Varying a helical minibinder against a YceI-like domain-containing protein

The surface that this binder covers on its target, a YceI-like domain-containing protein from Marinifilum, is a stretch of strands bordered by loops and a helix. One strand presents a row of acidic side chains, one loop offers a pair of leucines, and a phenylalanine, a threonine and a proline form a further patch. The binder lays two helices, in a chain of 74 residues, across these features.

Target sequence: MSTKKYILLIPALVIALFACNQEKAKKLSIDKLVNGAEQFEGKRIETEGMAVHFCGAGKKKLKLKSEEGSAVKVIPSNLLLHFSAKYNHKKLKIVGRVDIERVERSFIDQVNSEKTLLCHIDHTPCIDEEWVKRKQETGVADSLSSVEVKSLRDKMQKSGKDYITVVTILADEIEIIKD

Starting binder sequence: GERERRKQSLIRQYQRVEAEKIRLKAATRAQYALHKRQHGDDEEAKRAYEAYMWQIWRDYQRQMAELIRQYEAL

Structure prediction before any mutation:
Amino acid sequence: MSTKKYILLIPALVIALFACNQEKAKKLSIDKLVNGAEQFEGKRIETEGMAVHFCGAGKKKLKLKSEEGSAVKVIPSNLLLHFSAKYNHKKLKIVGRVDIERVERSFIDQVNSEKTLLCHIDHTPCIDEEWVKRKQETGVADSLSSVEVKSLRDKMQKSGKDYITVVTILADEIEIIKD
Amino acid sequence: GERERRKQSLIRQYQRVEAEKIRLKAATRAQYALHKRQHGDDEEAKRAYEAYMWQIWRDYQRQMAELIRQYEAL
Repeated sequence: MSTKKYILLIPALVIALFACNQEKAKKLSIDKLVNGAEQFEGKRIETEGMAVHFCGAGKKKLKLKSEEGSAVKVIPSNLLLHFSAKYNHKKLKIVGRVDIERVERSFIDQVNSEKTLLCHIDHTPCIDEEWVKRKQETGVADSLSSVEVKSLRDKMQKSGKDYITVVTILADEIEIIKD
Repeated sequence: GERERRKQSLIRQYQRVEAEKIRLKAATRAQYALHKRQHGDDEEAKRAYEAYMWQIWRDYQRQMAELIRQYEAL
């Protein structure tokens, strides 16, 4: 009796989990996504753009650009999603959930003080310790950090905001679009 | 096999790290929003909020990089 009730609950739970994974994606351009980013946080979306750069651990960070120059970060929502070298410099269709991060002025001030080297895609501290050590040993690390800080401060001044928005898509689908 | 079990474990850990980051961000935002409603603009609270949001992001990036490293080593 209790075993039968337990067994019935297990199938219902599994079905509910699959239903959550089937949220329909809203189709929009990278430009609309970036311009209205906050309204899309947590939403499953479909967009397209040019794959211009891969970096980070395992090459799992992708920069996707529109023709008008807007850019978003794409990372896999799970490790089964393969970022193939064949995607480089191809137009891609990406489906995934939107995550929004802010790089605050206070963080940028800390980077300036510490001369932290940053990732160009998401402005987080670089985790490649050998690359960082190499830049420090060749004497260019402070200059590279200062250039990035200036770039971020210029973006804040131009936008009138005291933060930079980083728009990320946690991708569950990637497809090459043939032109 | 052992490799396949390890692979599936890393996939689940990756998803958990993503979910935890999202959960912590949402909780922290709600906490700060409540503080702001009750006490108005408070510069110390804003700095603490920003510092903690940065810590969440930093811990997330470190954990994700380690999981990716382990996955690539399989």

All structures and binding effects described here are computed estimates that only experiments could confirm.

On the binder's first helix, I11 and Y14 meet the target loop running from P76 to L80, while K21 and K25 form salt bridges with target D99 and E101. On its second helix, W54 rests on target F107 and P125, W57 on target E101 and T124, and I68 on target A57 and K60. Each trial mutates the incumbent, the best design so far, and is judged against it.

Trial 1 makes the mutation R47L. For binding to the target, it is predicted to be strongly beneficial. Neither arginine nor leucine holds a lasting target contact from this second-helix position, so direct contacts do not explain the gain. Elsewhere, binder W54 gains packing against target T124 and binder W57 against target V166, while binder R29 loses a hydrogen bond to the backbone of target I100. The mutation may act indirectly, through how the helix sits. R47L is carried forward.

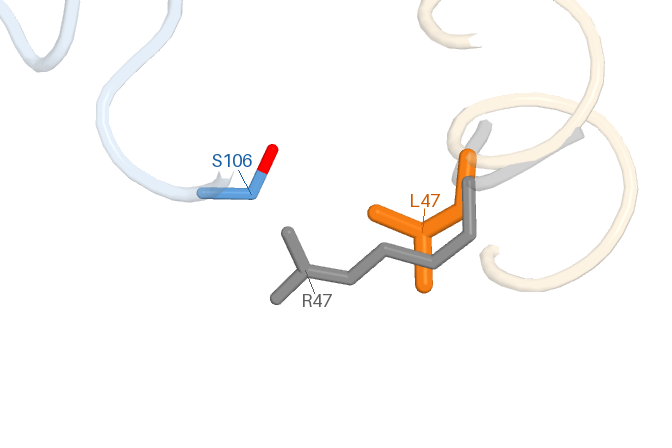
R47L is shown with target S106, with the old side chain in gray, the new one in orange and the target residue in blue. Here and below, any dashes link polar atoms that lie close in one sampled model; only those that persist from model to model count as bonds in the text.

Trial 2 tests A65L on the second helix. What happens to predicted binding is that it drops sharply. The alanine just grazes target A57 and I127, and with leucine the binder cannot be placed reliably. A likely reading is that there is little room here: a residue with few contacts can still matter by being small.

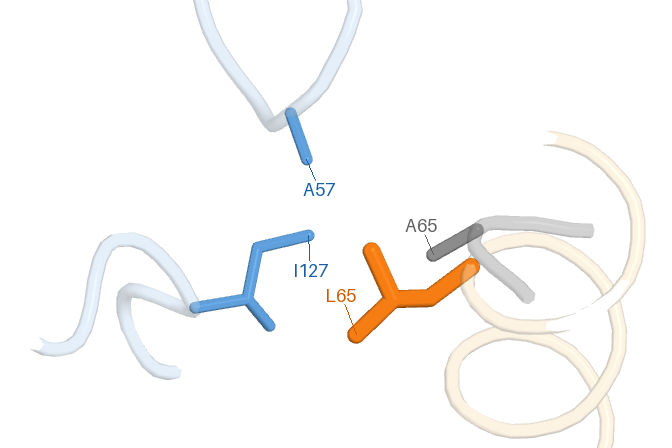
A65L is shown with target A57 and I127.

In trial 3, when you put K21Y/I68E into the binder, modelled affinity falls steeply, and no dependable bound arrangement emerges. Tyrosine cannot replace the salt bridges from binder K21 to target D99 and E101, and glutamate puts a charge where binder I68 lay against target A57 and K60. Either change could account for the loss.

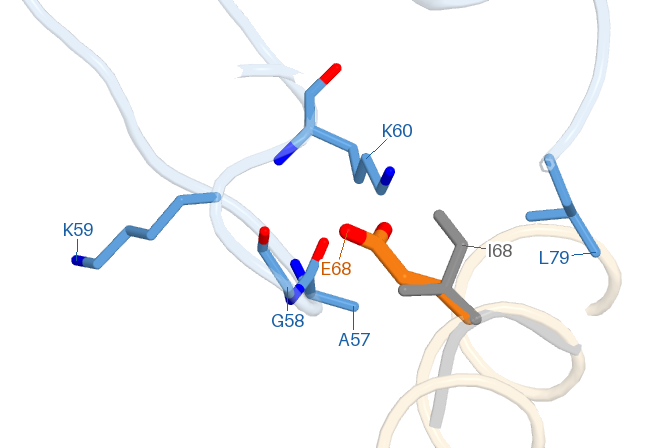
I68E, with the variant laid onto the earlier design's pose, is shown with target A57, G58, K59, K60 and L79.

Trial 4 introduces W54R/W57R. Computed binding strength for this variant seems far lower than for the incumbent. Binder W54 covers target F107, T124 and P125; arginine keeps only F107 of these, adding a salt bridge to target E104 and a hydrogen bond to target S106. At binder position 57, arginine gives up target V103 and V166 and bonds to the backbone of target R102. Binder Q61 also loses its hydrogen bonds to target D122 and T124. The new polar contacts apparently fail to repay the combined losses.

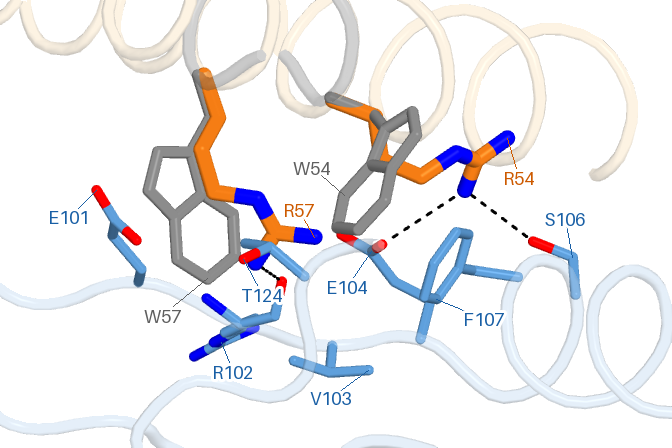
W54R/W57R is shown with target E101 through E104, S106, F107 and T124.

Trial 5 pairs two second-helix mutations, Y52R/R58I. For binding to the target, the pair is expected to be beneficial. Binder position 52 has no persistent target contact in either form. At position 58, arginine lies against target P125, whereas isoleucine lies against target T124; binder Q61 loses its own packing there and a hydrogen bond to target D122. A compact nonpolar side chain may suit the threonine's methyl group, but neither mutation can be credited alone. Both join the incumbent.

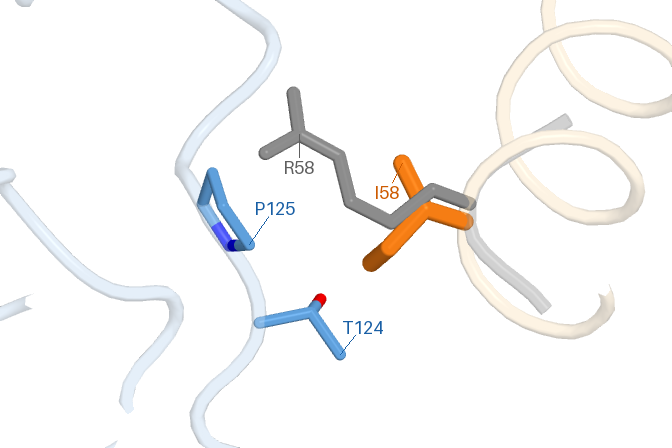
R58I is shown with target T124 and P125.

Trial 6 tests L10R/R69Y, one mutation on each helix. Predicted binding goes down a long way. Binder L10 brushes target L79 and binder R69 brushes target I127, and neither replacement keeps a stable contact. Such light contacts do not explain so large a loss.

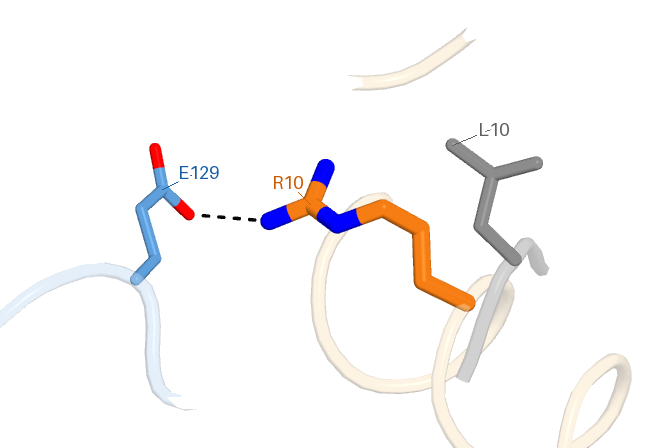
L10R, with the old binder laid onto the new pose, is shown with target E129.

In trial 7, when you put E72P near the end of the second helix, computed affinity falls heavily. The glutamate only skims target G58 and K60, yet the proline variant has no trustworthy placement on the target. Proline lacks the backbone hydrogen that helical bonding needs, so it may distort the turn carrying binder I68 and Y71.

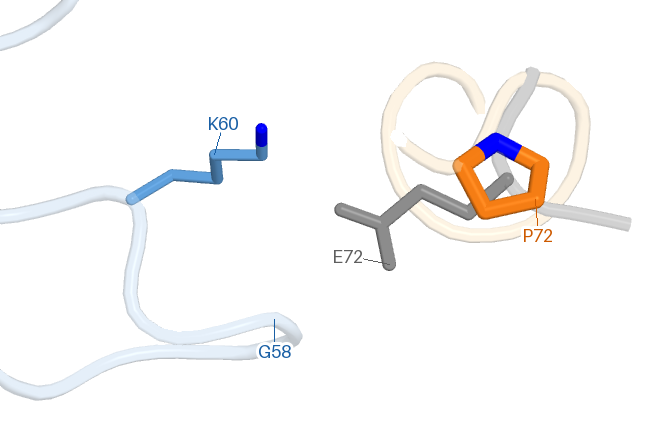
E72P is shown with target G58 and K60.

Trial 8 makes Y71F. Predicted binding strength seems level with the incumbent. Both rings lie against target L79 from the end of the second helix, which suggests that the hydroxyl adds little. The incumbent keeps its tyrosine.

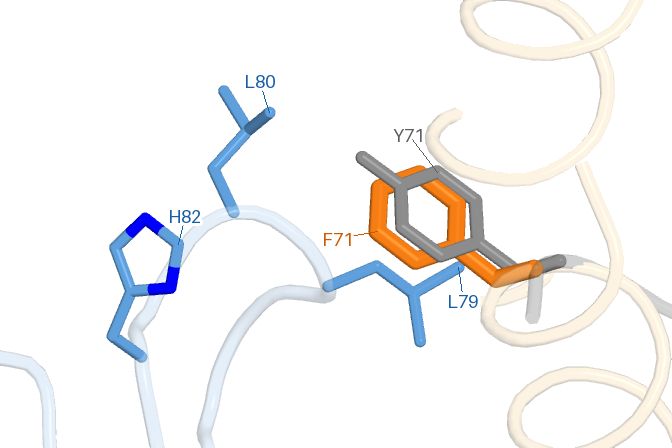
Y71F is shown with target L79, L80 and H82.

Trial 9 places I11L/R29P in the first helix. For binding to the target, the pair is modelled as detrimental. Leucine preserves the contacts of binder I11 with target L79 and L80, while proline removes the salt bridge from binder R29 to target E41. Proline's disturbance of the helix is a plausible cause, although the trial does not separate the mutations.

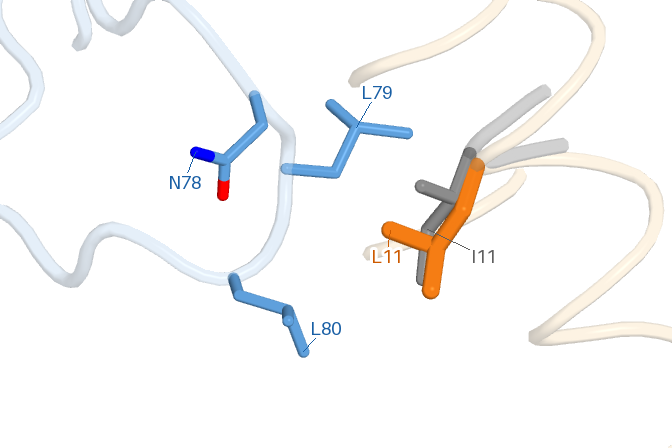
I11L is shown with target N78, L79 and L80.

Trial 10 tests Y14T/E50N. What happens to computed binding is that it goes down sharply, leaving no reliable model of the complex. In the incumbent, binder Y14 hydrogen bonds to the backbone of target P76 and spreads over S77, N78 and L79, while binder E50 sits against the similarly charged target E104. Threonine is probably too short to do the tyrosine's job, and any relief of repulsion by asparagine does not rescue the pair.

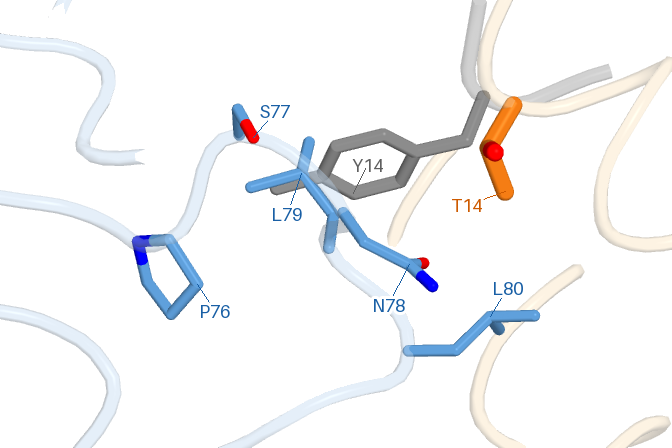
Y14T is shown with the target residues from P76 to L80.

In trial 11, when you put E18I/Y60A into the binder, predicted affinity rises. On the first helix, E18 lies against target L170; isoleucine keeps that contact and adds target S77. On the second, Y60 lightly touches target I75 and L170, and alanine no longer reaches them. A nonpolar side chain plausibly suits the target leucine better than a carboxylate does, and removing the ring may make room for it. The mutations are carried forward together, their separate effects unknown.

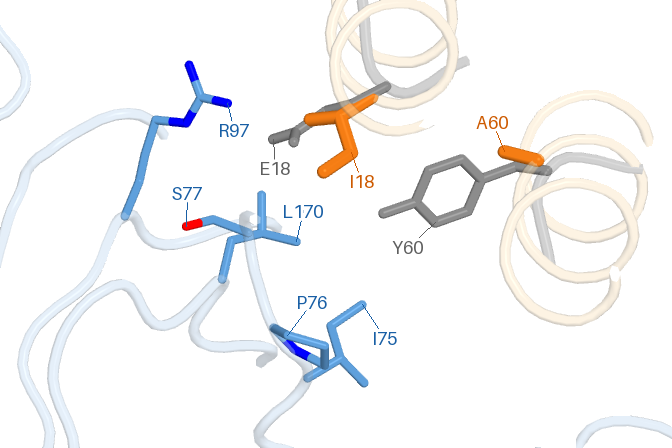
E18I/Y60A is shown with target I75, P76, S77, R97 and L170.

Trial 12 makes I58Q. Modelled binding strength appears about equal to the incumbent's. Glutamine rests against target T124 as isoleucine does, so this contact does not seem to require a strictly nonpolar residue. Binder I58 stays.

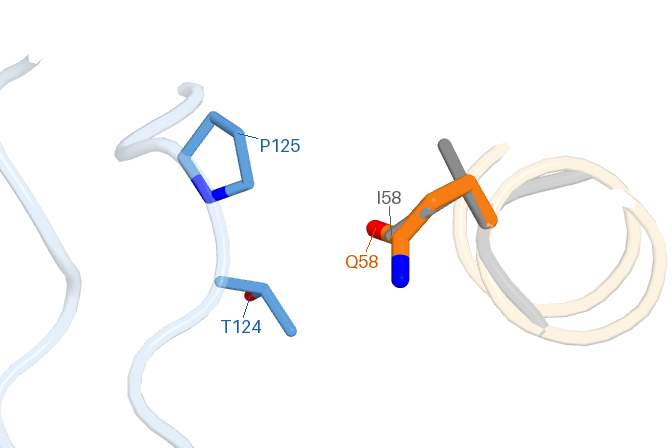
I58Q is shown with target T124 and P125.

Trial 13 applies Y71F to the current incumbent. For binding to the target, it is again predicted to be neutral. The ring still meets target L79, although binder I11 loses its own contact with that leucine. The mutation is not adopted.

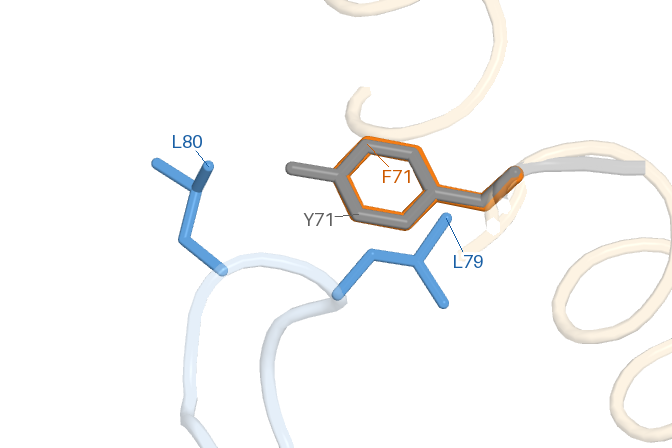
Y71F is shown with target L79 and L80.

Trial 14 tests W57R/L67V on the second helix. Computed binding stays about where it was. Binder W57 lies across target E101, V103, D122, T124 and V166. Arginine keeps the contact with target E101, adds a salt bridge to it and bonds to the backbones of target R102 and D122, but comes close to the positive target K73. Binder position 67 grazes target L79 either way. Meanwhile, binder M64 gains target I75, binder I11 loses target L79, and binder K25 loses its packing and salt bridge with target E101.

These exchanges seem to balance, and the incumbent stands. The result casts suspicion on W54R, or on the two arginines together, in trial 4, though the backgrounds differ.

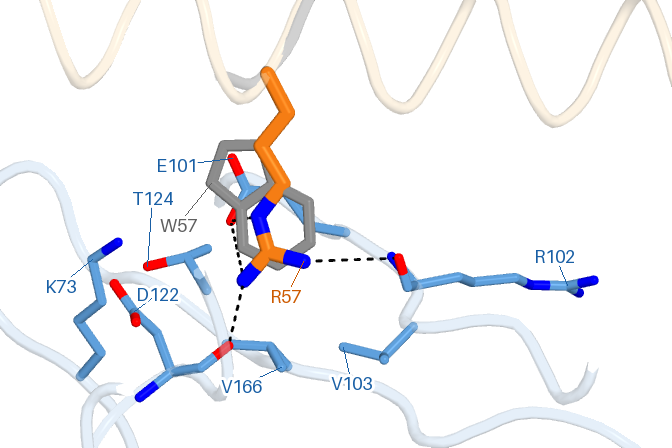
W57R is shown with target K73, E101, R102, V103, D122, T124 and V166.

In trial 15, when you put R29E into the binder, expected affinity holds. A salt bridge with target E41 gives way to neighbouring negative charges, and binder K25 stops packing against target E101. The bridge appears to be worth little, as is common where water screens charges, so its loss alone is unlikely to explain trial 9. Binder R29 is retained.

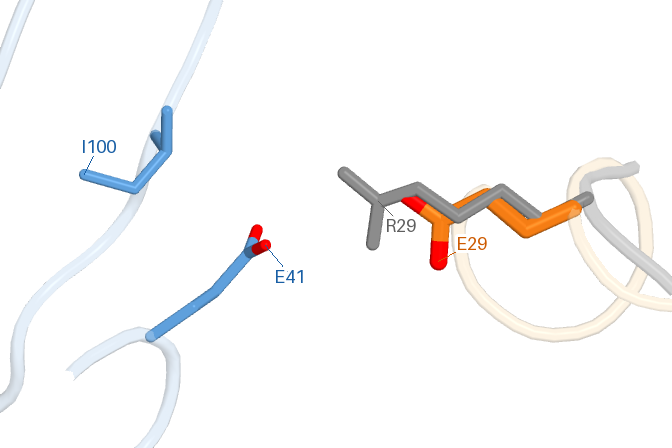
R29E is shown with target E41 and I100.

Trial 16 introduces A51M/W54I on the second helix. Predicted binding strength seems on a par with the incumbent. Binder A51 just reaches target F107, whereas methionine settles against target S106. Isoleucine at binder position 54 keeps target F107 but loses T124 and P125. Binder I58 also loses target T124, and binder I11 loses target L79. The methionine may compensate for the smaller side chain, or nonpolar cover of target F107 may be enough. The incumbent is unchanged.

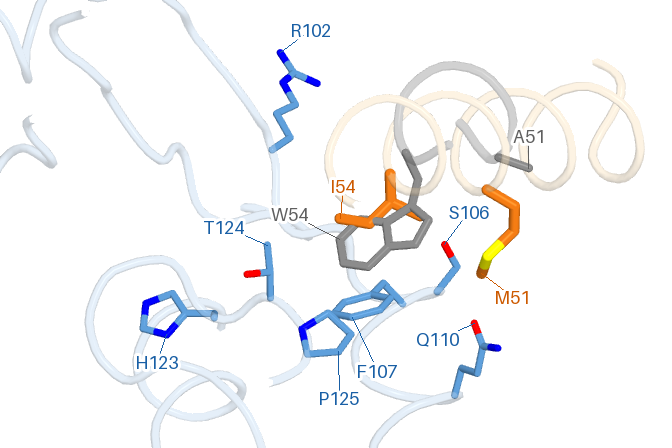
A51M/W54I is shown with target residues including S106, F107, T124 and P125.

Trial 17 places I11F/I18L in the first helix. For binding to the target, the pair is computed to be neutral. Phenylalanine keeps target L80 and trades target L79 for N78, while leucine meets target S77 and L170 just as isoleucine does. Both positions seem to accept more than one hydrophobic shape. Neither mutation is kept.

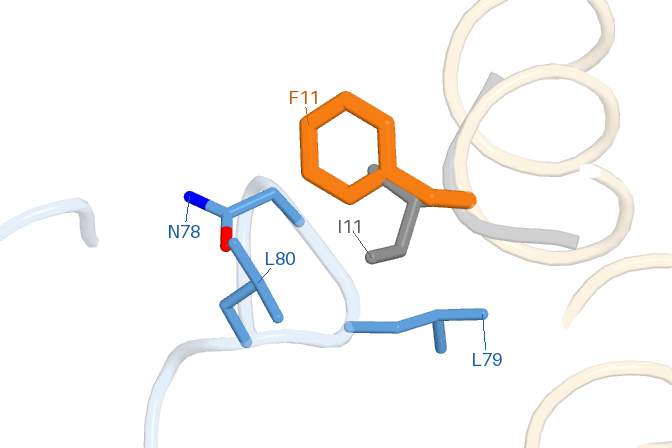
I11F is shown with target N78, L79 and L80.

The best design overall is the incumbent from trial 11. It carries E18I/R47L/Y52R/R58I/Y60A and is predicted to bind far better than the starting binder, with a confidently modelled interface.

Final binder sequence: GERERRKQSLIRQYQRVIAEKIRLKAATRAQYALHKRQHGDDEEAKLAYEARMWQIWIDAQRQMAELIRQYEAL

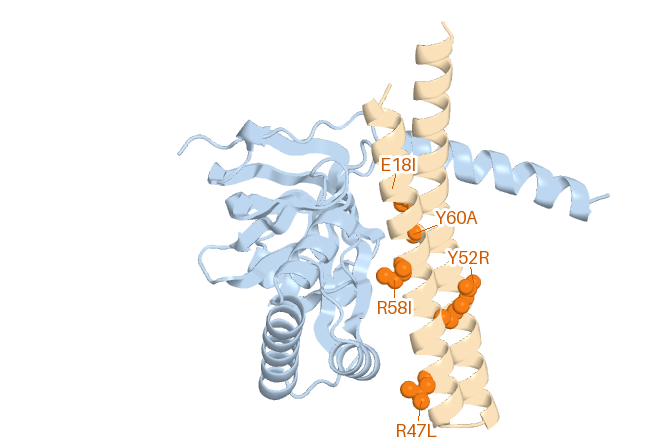
The whole final complex is shown with the target in pale blue, the binder in pale orange and the side chains that differ from the start as orange spheres.

Against this target, the predictions favor a first helix with hydrophobic side chains at position 11, facing target L79 and L80, and at position 18, facing target L170. They also favor keeping binder Y14 on the target loop at P76 and lysines at 21 and 25 opposite target D99 and E101, although none of these is tested alone. The charge at binder position 29 matters little.

On the second helix, the predictions favor a nonpolar residue at 54 over target F107, a small one at 65, a nonpolar one at 68 beside target A57 and K60, and an aromatic ring at 71 on target L79. Position 57 suits tryptophan, with arginine tolerated alongside L67V, and 58 takes isoleucine or glutamine. Leucine at 47 is favored despite having no steady partner on the target, and binder R52 and A60 belong to favorable pairs. The changes to avoid are bulk at 65, proline within either helix, arginine at both 54 and 57, the unexplained L10R/R69Y pair, and combinations that strip out binder Y14 or both K21 and I68.